# Shaping a nanobody against a tetratricopeptide repeat protein

The target is a tetratricopeptide TPR_2 repeat protein from Chthoniobacter flavus, possibly just one domain of it.

Target sequence: MRLAPEASLGWLILGIVQYDRTRYDNALASLAQAAVLDPRNAMVHQYLGVTIGQKGWYSGAEDEMRKAIELDPSYAQAHFNLAVFYLQRNPPAVELARRHYERALELGAAPDPDVEKSLTPPKQ

Starting nanobody: QVQLQESGGGLVQAGGSLRLSCAASERILSNLNVGWFRQGPGKEREFAAAIRKIFGSTYYADSVKGRFTISRDNDKNTVYLQMNSLKPDDTAVYYCAAGLPWGPFRADDESQYNYWGQGTQVTVSS

In silico complex, binder last:
């Protein structure tokens, strides 16, 4: 397969616009094409992950967020969203979520009361 | 483009109730954070209430807490704002707003909301 980073950018931008307009099936197709053409773009994987997560496919969304973080370990939004995906598991993966949430805060993400509540065990 | 439409506004006596509805041009509200903002005569627009998609949590401005209830009906793809014990100070244009559900959420921050309705007038007479 031939990589094409400049063409990938076009698909990424289209996918972001489609995602913002809640056209999630279209966004998924565009972002998948962006990933084929430039599979080492962390932003492509972050948007692919939230688009997959919007469709309820949380295992795939986690995989994409982990890939975004592998490509850019300082990607605050990817750490935050991965923490949320870990909390969507049944049962929630609380300690994994805590690790990534704390990393997101270190990277400048704003504190989130719902995440913090979910990370705090109920008092016995 | 997603278009939001508010309904249910009108004239009501102090102490009365109204229920506002927010619907979208597509069946997408069940997948978004949804908030209600209001702008009274001569005032800046202010936060009233919100419901978050991911956690299902609800948020209220102090001025409406205990009197207003936000809820979501996924079957009808509609968000409601039940307004009880209305006061003349609640007179405003009420706007429905919706935002993407991922990322940190600050319910009273207008920049968190990507789509806005045109507003519905609520007038509370004494």
């Amino acid at each position: 397969m031939r990589l094409a980073p400049e063409a990938s950018l076009g698909w990424l931008i289209l996918g972001i616009v489609q995602y913002d307009r809640t056209r999630y099936d279209n966004a998924l197709a565009s972002l998948a094409q962006a990933a084929v053409l430039d599979p080492r773009n962390a932003m492509v994987h972050q948007y692919l992950g939230v688009t997959i997560g919007q469709k309820g496919w949380y295992s795939g969304a986690e995989d994409e967020m982990r890939k975004a973080i592998e490509l850019d370990p300082s990607y605050a939004q990817a750490h935050f969203n991965l923490a949320v995906f870990y909390l969507q598991r049944n049962p929630p993966a609380v300690e994994l979520a805590r690790r990534h949430y704390e990393r997101a805060l270190e990277l400048g993400a704003a504190p989130d009361p719902d995440v913090e509540k979910s990370l705090t065990p109920p008092k016995q | 483009q997603v278009q939001l439409q508010e309904s249910g506004g009108g004239l009501v006596q102090a102490g009365g109730s109204l229920r506002l509805s927010c619907a979208a041009s597509e069946r997408i509200l069940s997948n978004l954070n949804v908030g209600w903002f209001r702008q009274g005569p001569g005032k800046e627009r202010e936060f009233a209430a919100a419901i978050r998609k991911i956690f299902g949590s609800t948020y209220y401005a102090d001025s409406v807490k205990g009197r207003f209830t936000i809820s979501r009906d996924n079957d009808k793809n509609t968000v409601y704002l039940q307004m009880n014990s209305l006061k003349p100070d609640d007179t405003a244009v009420y706007y429905c707003a919706a935002g993407l559900p991922w990322g940190p959420f600050r319910a009273d921050d207008e920049s968190q909301y990507n789509y806005w309705g045109q507003g519905t007038q609520v007038t509370v007479s004494s």

The site is mostly helical, running from the target's Y19 and D20 across V50, Q54, F80 and V84 to D114, with T22 and D112 in loops. All three of the nanobody's CDR loops touch it. Numbering is sequential along each chain and follows no antibody scheme.

Every structure and outcome here is a computed prediction, unverified by experiment. Each candidate carries replacements in the binder and is compared with the incumbent, the best design so far.

## G103S

What would you expect from G103S in CDR3? Expect weaker binding, probably. The backbone of G103 hydrogen-bonds to the target's N81, but with serine the binder has no reliable modelled position. Perhaps a side chain crowds this close approach, or the loop needs glycine's flexibility. Glycine stays.

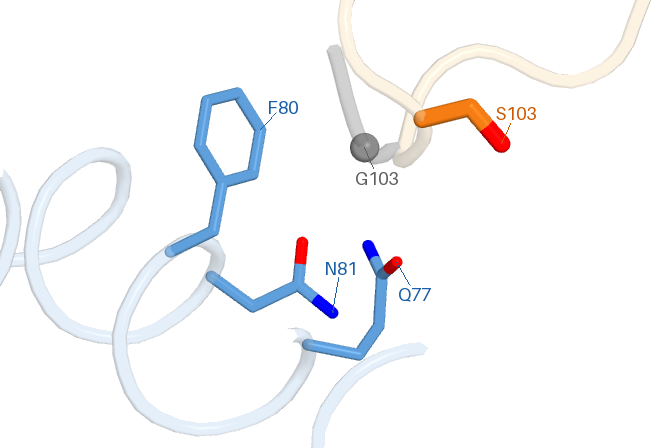
G103S beside the target's Q77, F80 and N81, with the old side chain gray, the new one orange and target residues blue. In every panel, a dashed line is a polar contact in that particular model; a bond that most other predictions lack is treated as absent in the text.

## F55Y

If F55Y were made in CDR2, would predicted binding suffer? Yes, it is expected to suffer badly. F55 rests against the target's D114 and V115, whereas the tyrosine version yields no trustworthy complex. The added hydroxyl may lack room or a hydrogen-bond partner. Phenylalanine is kept.

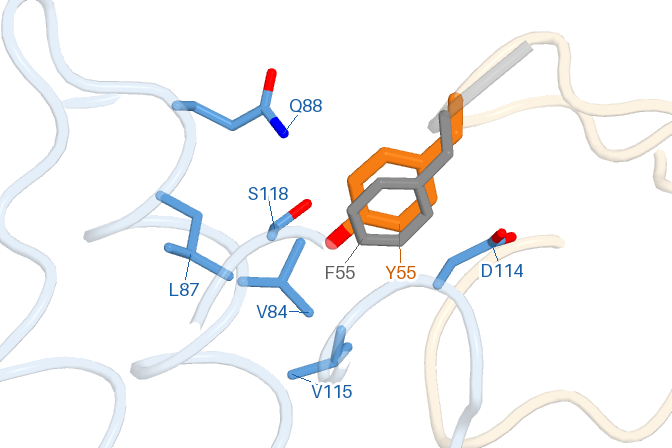
F55Y with the target's V84, L87, D114 and V115.

## L32T and F55Y

How would L32T in CDR1, together with F55Y, change engagement with the target? The pair is predicted to weaken it greatly. L32 lies against the target's T22, and threonine is shorter and more polar, but the binder's placement is too uncertain to read new contacts. Since F55Y alone does comparable harm, L32T cannot be judged. Both are dropped.

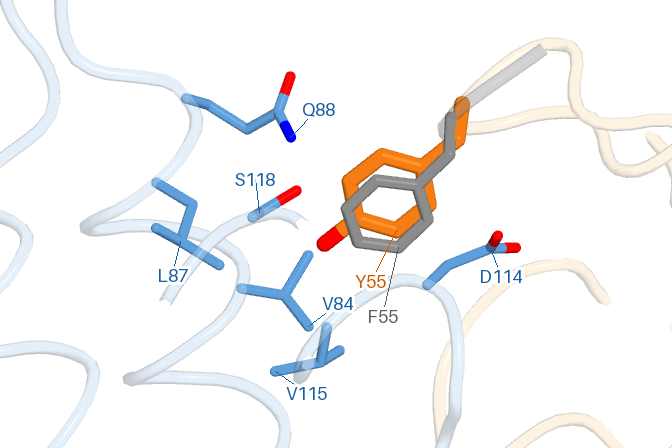
F55Y, from the paired candidate, with the target's V84, D114 and V115.

## N31F and W102L

Is N31F in CDR1 with W102L in CDR3 an improvement on the incumbent? No, it is a long step backward in predicted binding. The backbone of N31 hydrogen-bonds to the target's Q54. W102 also bonds to Q54 and covers the target's V50, G53, V84 and F85. No dependable arrangement emerges for the candidate. Losing the large ring could be responsible, as could the new bulk at 31, and neither replacement is kept.

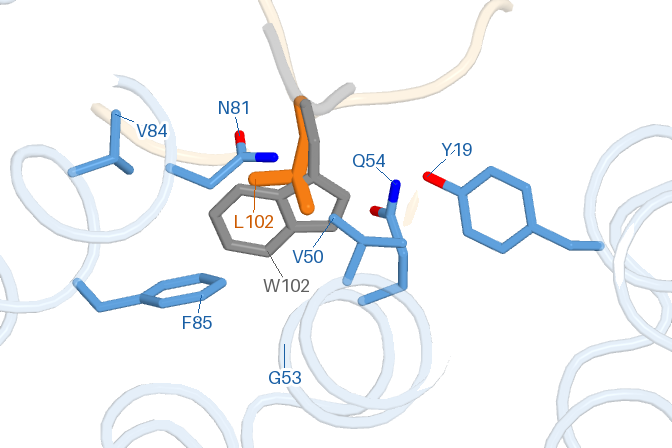
W102L with the target's V50, G53, Q54, V84 and F85.

## W102F

After W102F, is the binder expected to attach better than before? Yes, it is predicted to attach better. Phenylalanine gives up tryptophan's hydrogen bond to the target's Q54 and its contact with V84, but packs against V50, G53, Q54 and F85. The binder's P104 also gains contact with the target's A110. The smaller ring may seat the loop more comfortably on this largely nonpolar patch. This candidate becomes the incumbent.

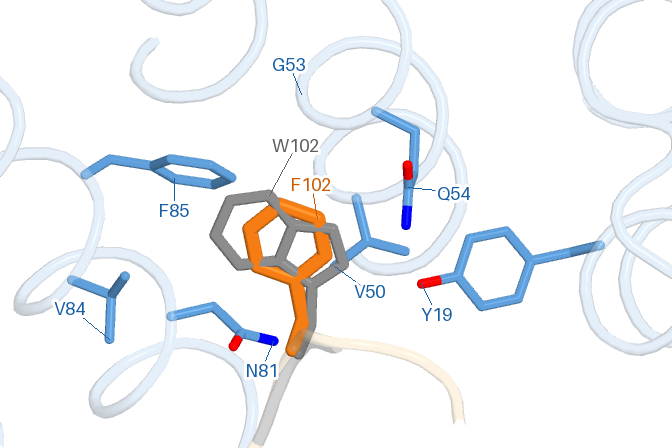
W102F with the target's V50, G53, Q54, V84 and F85.

## R52Q

Is R52Q in CDR2 predicted to bind more weakly than the incumbent, or more strongly? Much more weakly, most likely. R52 forms salt bridges with the target's D112 and D114. Glutamine is shorter and neutral, and with it no convincing complex appears. The acidic pair seems to need a positive partner, so arginine remains.

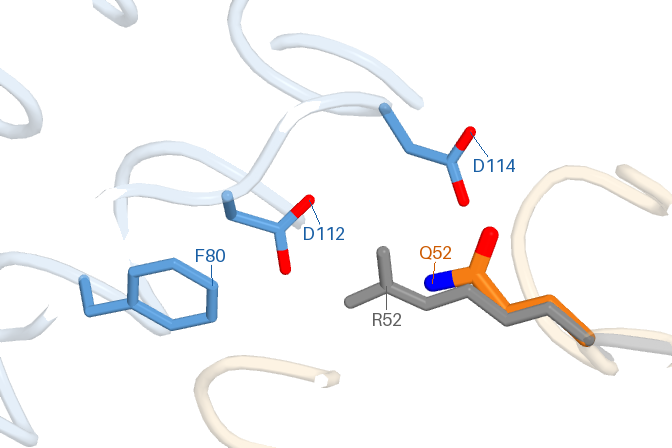
R52Q with the target's F80, D112 and D114.

## Y59N and P104S

What would you expect from Y59N in CDR2 combined with P104S in CDR3? Expect weaker binding, likely. Y59 hydrogen-bonds to the target's D114, while the shorter asparagine makes no lasting contact. Serine at 104 still touches the target's F80 and trades proline's packing on A110 for a hydrogen bond to that residue's backbone. The binder's I54 picks up the target's Q88. This result alone cannot apportion the loss, and the incumbent stands.

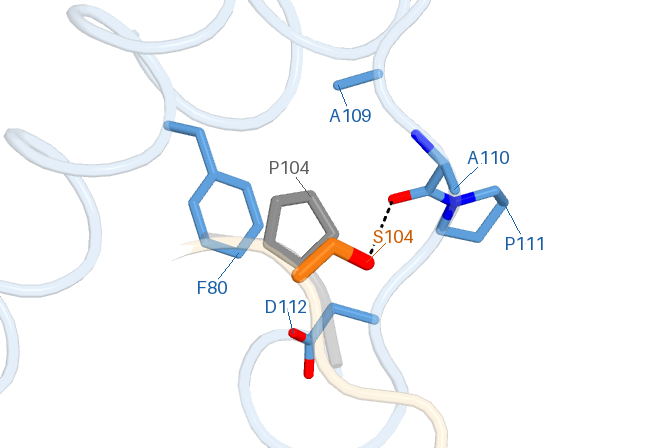
P104S, from the paired candidate, with the target's F80 and A110.

## P104S

If P104S were made alone, would modelled binding suffer? Yes, the prediction is that it would. Serine keeps the target's F80 but loses A110, and the binder's F55 loses a contact it has in the incumbent with the target's V84. A small polar side chain probably covers this spot less well than proline's nonpolar ring. Proline stays, and the separate cost of Y59N remains unknown.

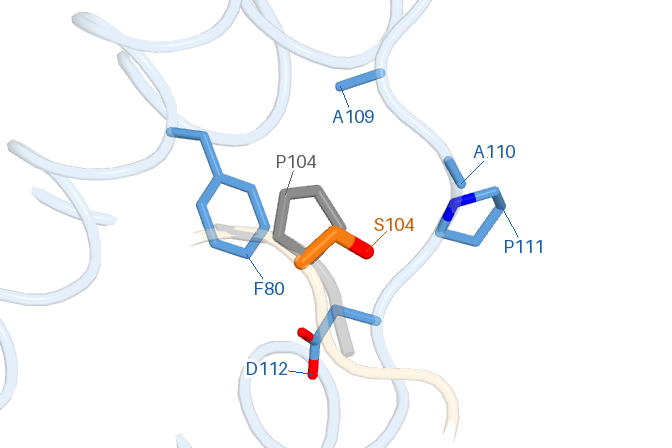
P104S with the target's F80, A109 and A110.

## F105Q

How would F105Q in CDR3 change engagement? It is expected to weaken it. Both residues hydrogen-bond through their backbone to the target's D112, so the contacts do not explain the difference. The ring might support the loop's shape. Glutamine is discarded.

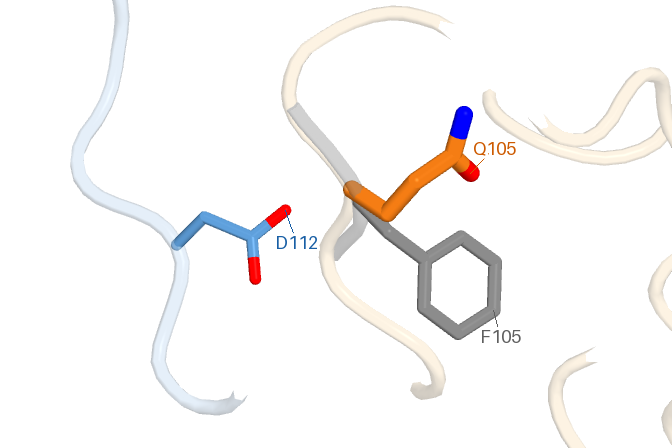
F105Q with the target's D112.

## L100D

Is L100D in CDR3 predicted to improve on the incumbent? Yes, by a wide margin. Leucine packs against the target's Y19 and D20. Aspartate leaves D20, stays against Y19 and adds a hydrogen bond to it, while the binder's I54 gains contact with the target's V84. A short hydrogen-bond acceptor apparently suits this polar edge better than a greasy side chain, even with an acidic target residue nearby. This candidate is the new incumbent.

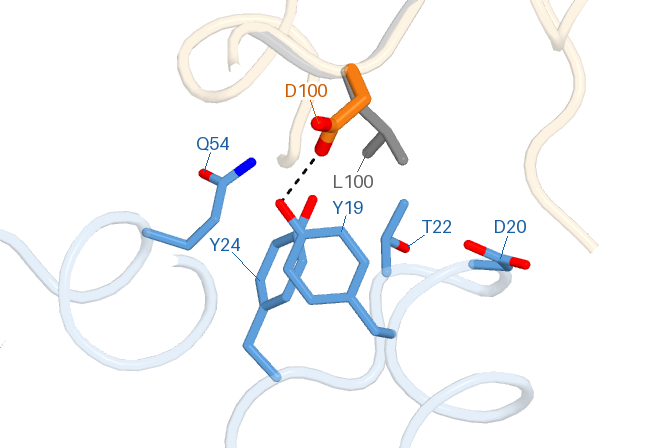
L100D with the target's Y19, D20 and Q54.

## F105Y

After F105Y, is the binder expected to attach better? No, it is predicted to attach about as before. The backbone hydrogen bond to the target's D112 persists, and the hydroxyl adds no contact. Set beside the glutamine result, this suggests that an aromatic ring is useful here and the hydroxyl matters little. The incumbent keeps F105.

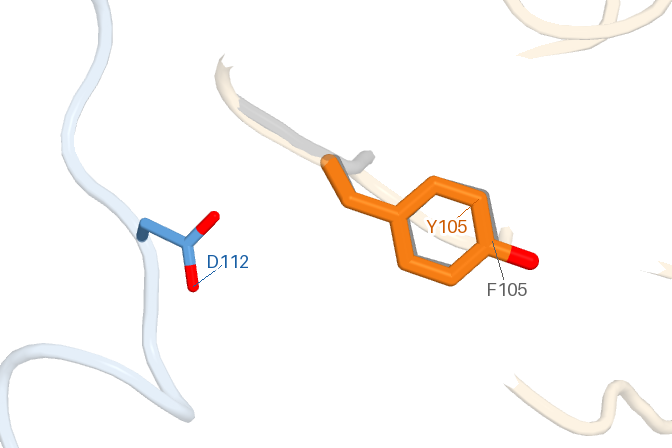
F105Y with the target's D112.

## P104F

Would P104F be expected to bind more weakly or more strongly than the incumbent? Probably neither, as the two are modelled as roughly equal. Proline touches the target's F80 and A110, while phenylalanine spreads over A76, Q77, F80 and A109. Elsewhere, the binder loses hydrogen bonds from N31 to the target's Q54 and from F105 to D112, along with I54's packing on V84. The gains and losses plausibly cancel, and proline is retained.

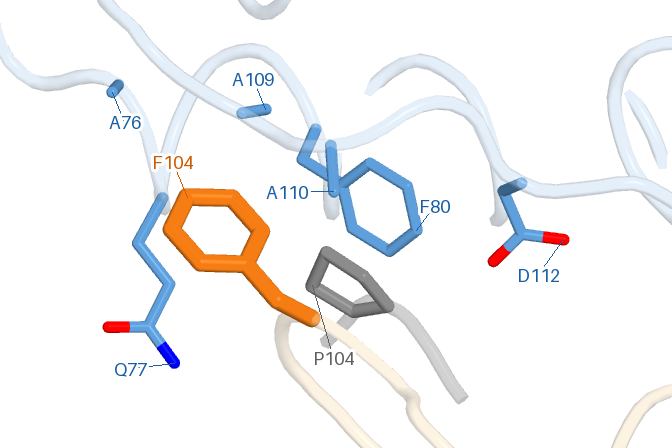
P104F with the target's A76, Q77, F80, A109 and A110.

## F102L

What would you expect from F102L? Expect much weaker binding, probably. Of the target's V50, G53, Q54 and F85, leucine reaches only V50. The binder's N31 loses its hydrogen bonds to Q54 and its I54 leaves V84, although L32 gains contact with the target's T22. Being hydrophobic is apparently not enough, and the patch seems to call for a flat ring. F102 stays.

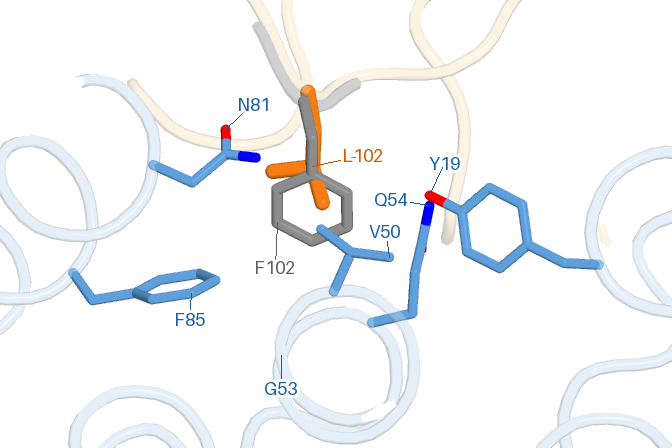
F102L with the target's V50, G53, Q54 and F85.

## S30G and I54F

If S30G in CDR1 and I54F in CDR2 were made together, would computed binding suffer? No, it is predicted to improve. Neither serine nor glycine at 30 holds a contact with the target. Phenylalanine at 54 lies on the target's V84 and Q88, as isoleucine does, and the binder's F102 gains contact with the target's N81. The ring may cover that surface more fully, or glycine may relax CDR1, but no candidate separates the two. Both enter the incumbent.

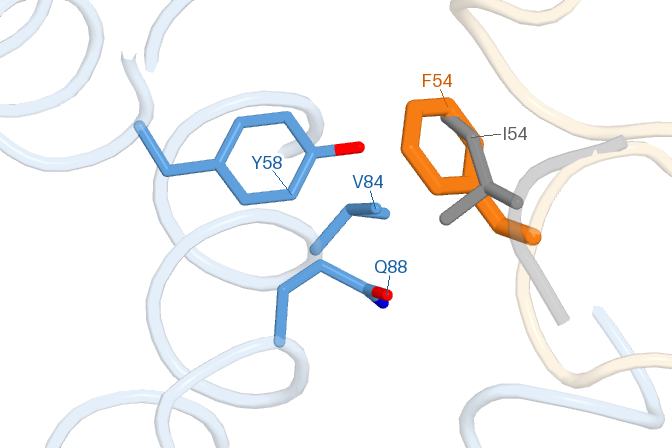
I54F with the target's Y58, V84 and Q88.

## D100Q and P101L

How would D100Q with P101L, both in CDR3, change engagement? They are predicted to weaken it sharply. Where aspartate contacts only the target's Y19, glutamine packs against and hydrogen-bonds with both Y19 and D20, through bonds involving backbone atoms. Leucine at 101 loses proline's contact with the target's Q54.

The binder's K53 now touches Q54 and its F102 touches Y19, but N31 loses its packing on the target's Y24 and hydrogen bonds to Q54. The loops may have shifted, so new contacts need not mean a better fit. Neither replacement can be blamed alone, and both are dropped.

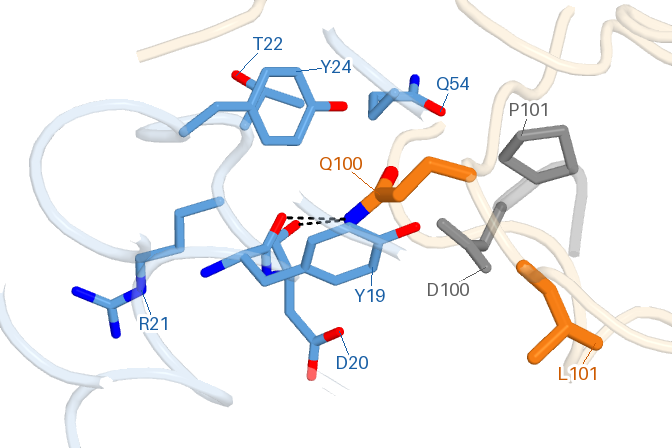
D100Q and P101L with the target's Y19, D20, Y24 and Q54.

## The resulting nanobody

The best design carries S30G, I54F, L100D and W102F. It is predicted to bind far better than the starting nanobody, and its interface is modelled with confidence.

Final sequence: QVQLQESGGGLVQAGGSLRLSCAASERILGNLNVGWFRQGPGKEREFAAAIRKFFGSTYYADSVKGRFTISRDNDKNTVYLQMNSLKPDDTAVYYCAAGDPFGPFRADDESQYNYWGQGTQVTVSS

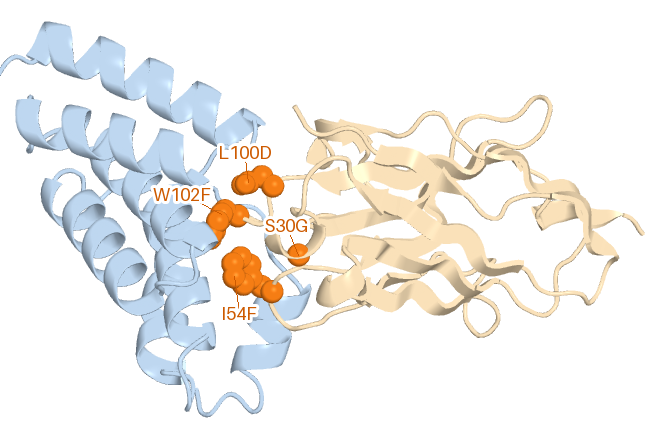
The whole final complex, with the target pale blue, the binder pale orange and the side chains that differ from the start as orange spheres.

## What this target wants

The predictions favor phenylalanine at binder position 102, over the target's V50, G53, Q54 and F85. Tryptophan does less well there, and leucine much less. At 100 they strongly favor aspartate over leucine, with a hydrogen bond to the target's Y19. The rest of this CDR3 stretch does well with glycine at 103 against the target's N81, proline or phenylalanine at 104 against F80, and an aromatic residue at 105.

In CDR2, the predictions favor arginine at 52 facing the target's D112 and D114, with the binder's S57 and Y59 also hydrogen-bonding to D114. They favor phenylalanine at 55 against the target's V84, L87, D114 and V115. The neighboring F54 is supported only in combination with G30. The binder's N31 and P101 both hold the target's Q54 in the best design, though neither is tested alone.

The predictions argue against neutralizing R52, adding a hydroxyl to F55, putting serine at 103 or 104, removing the ring at 102 or 105, and pairing Q100 with L101.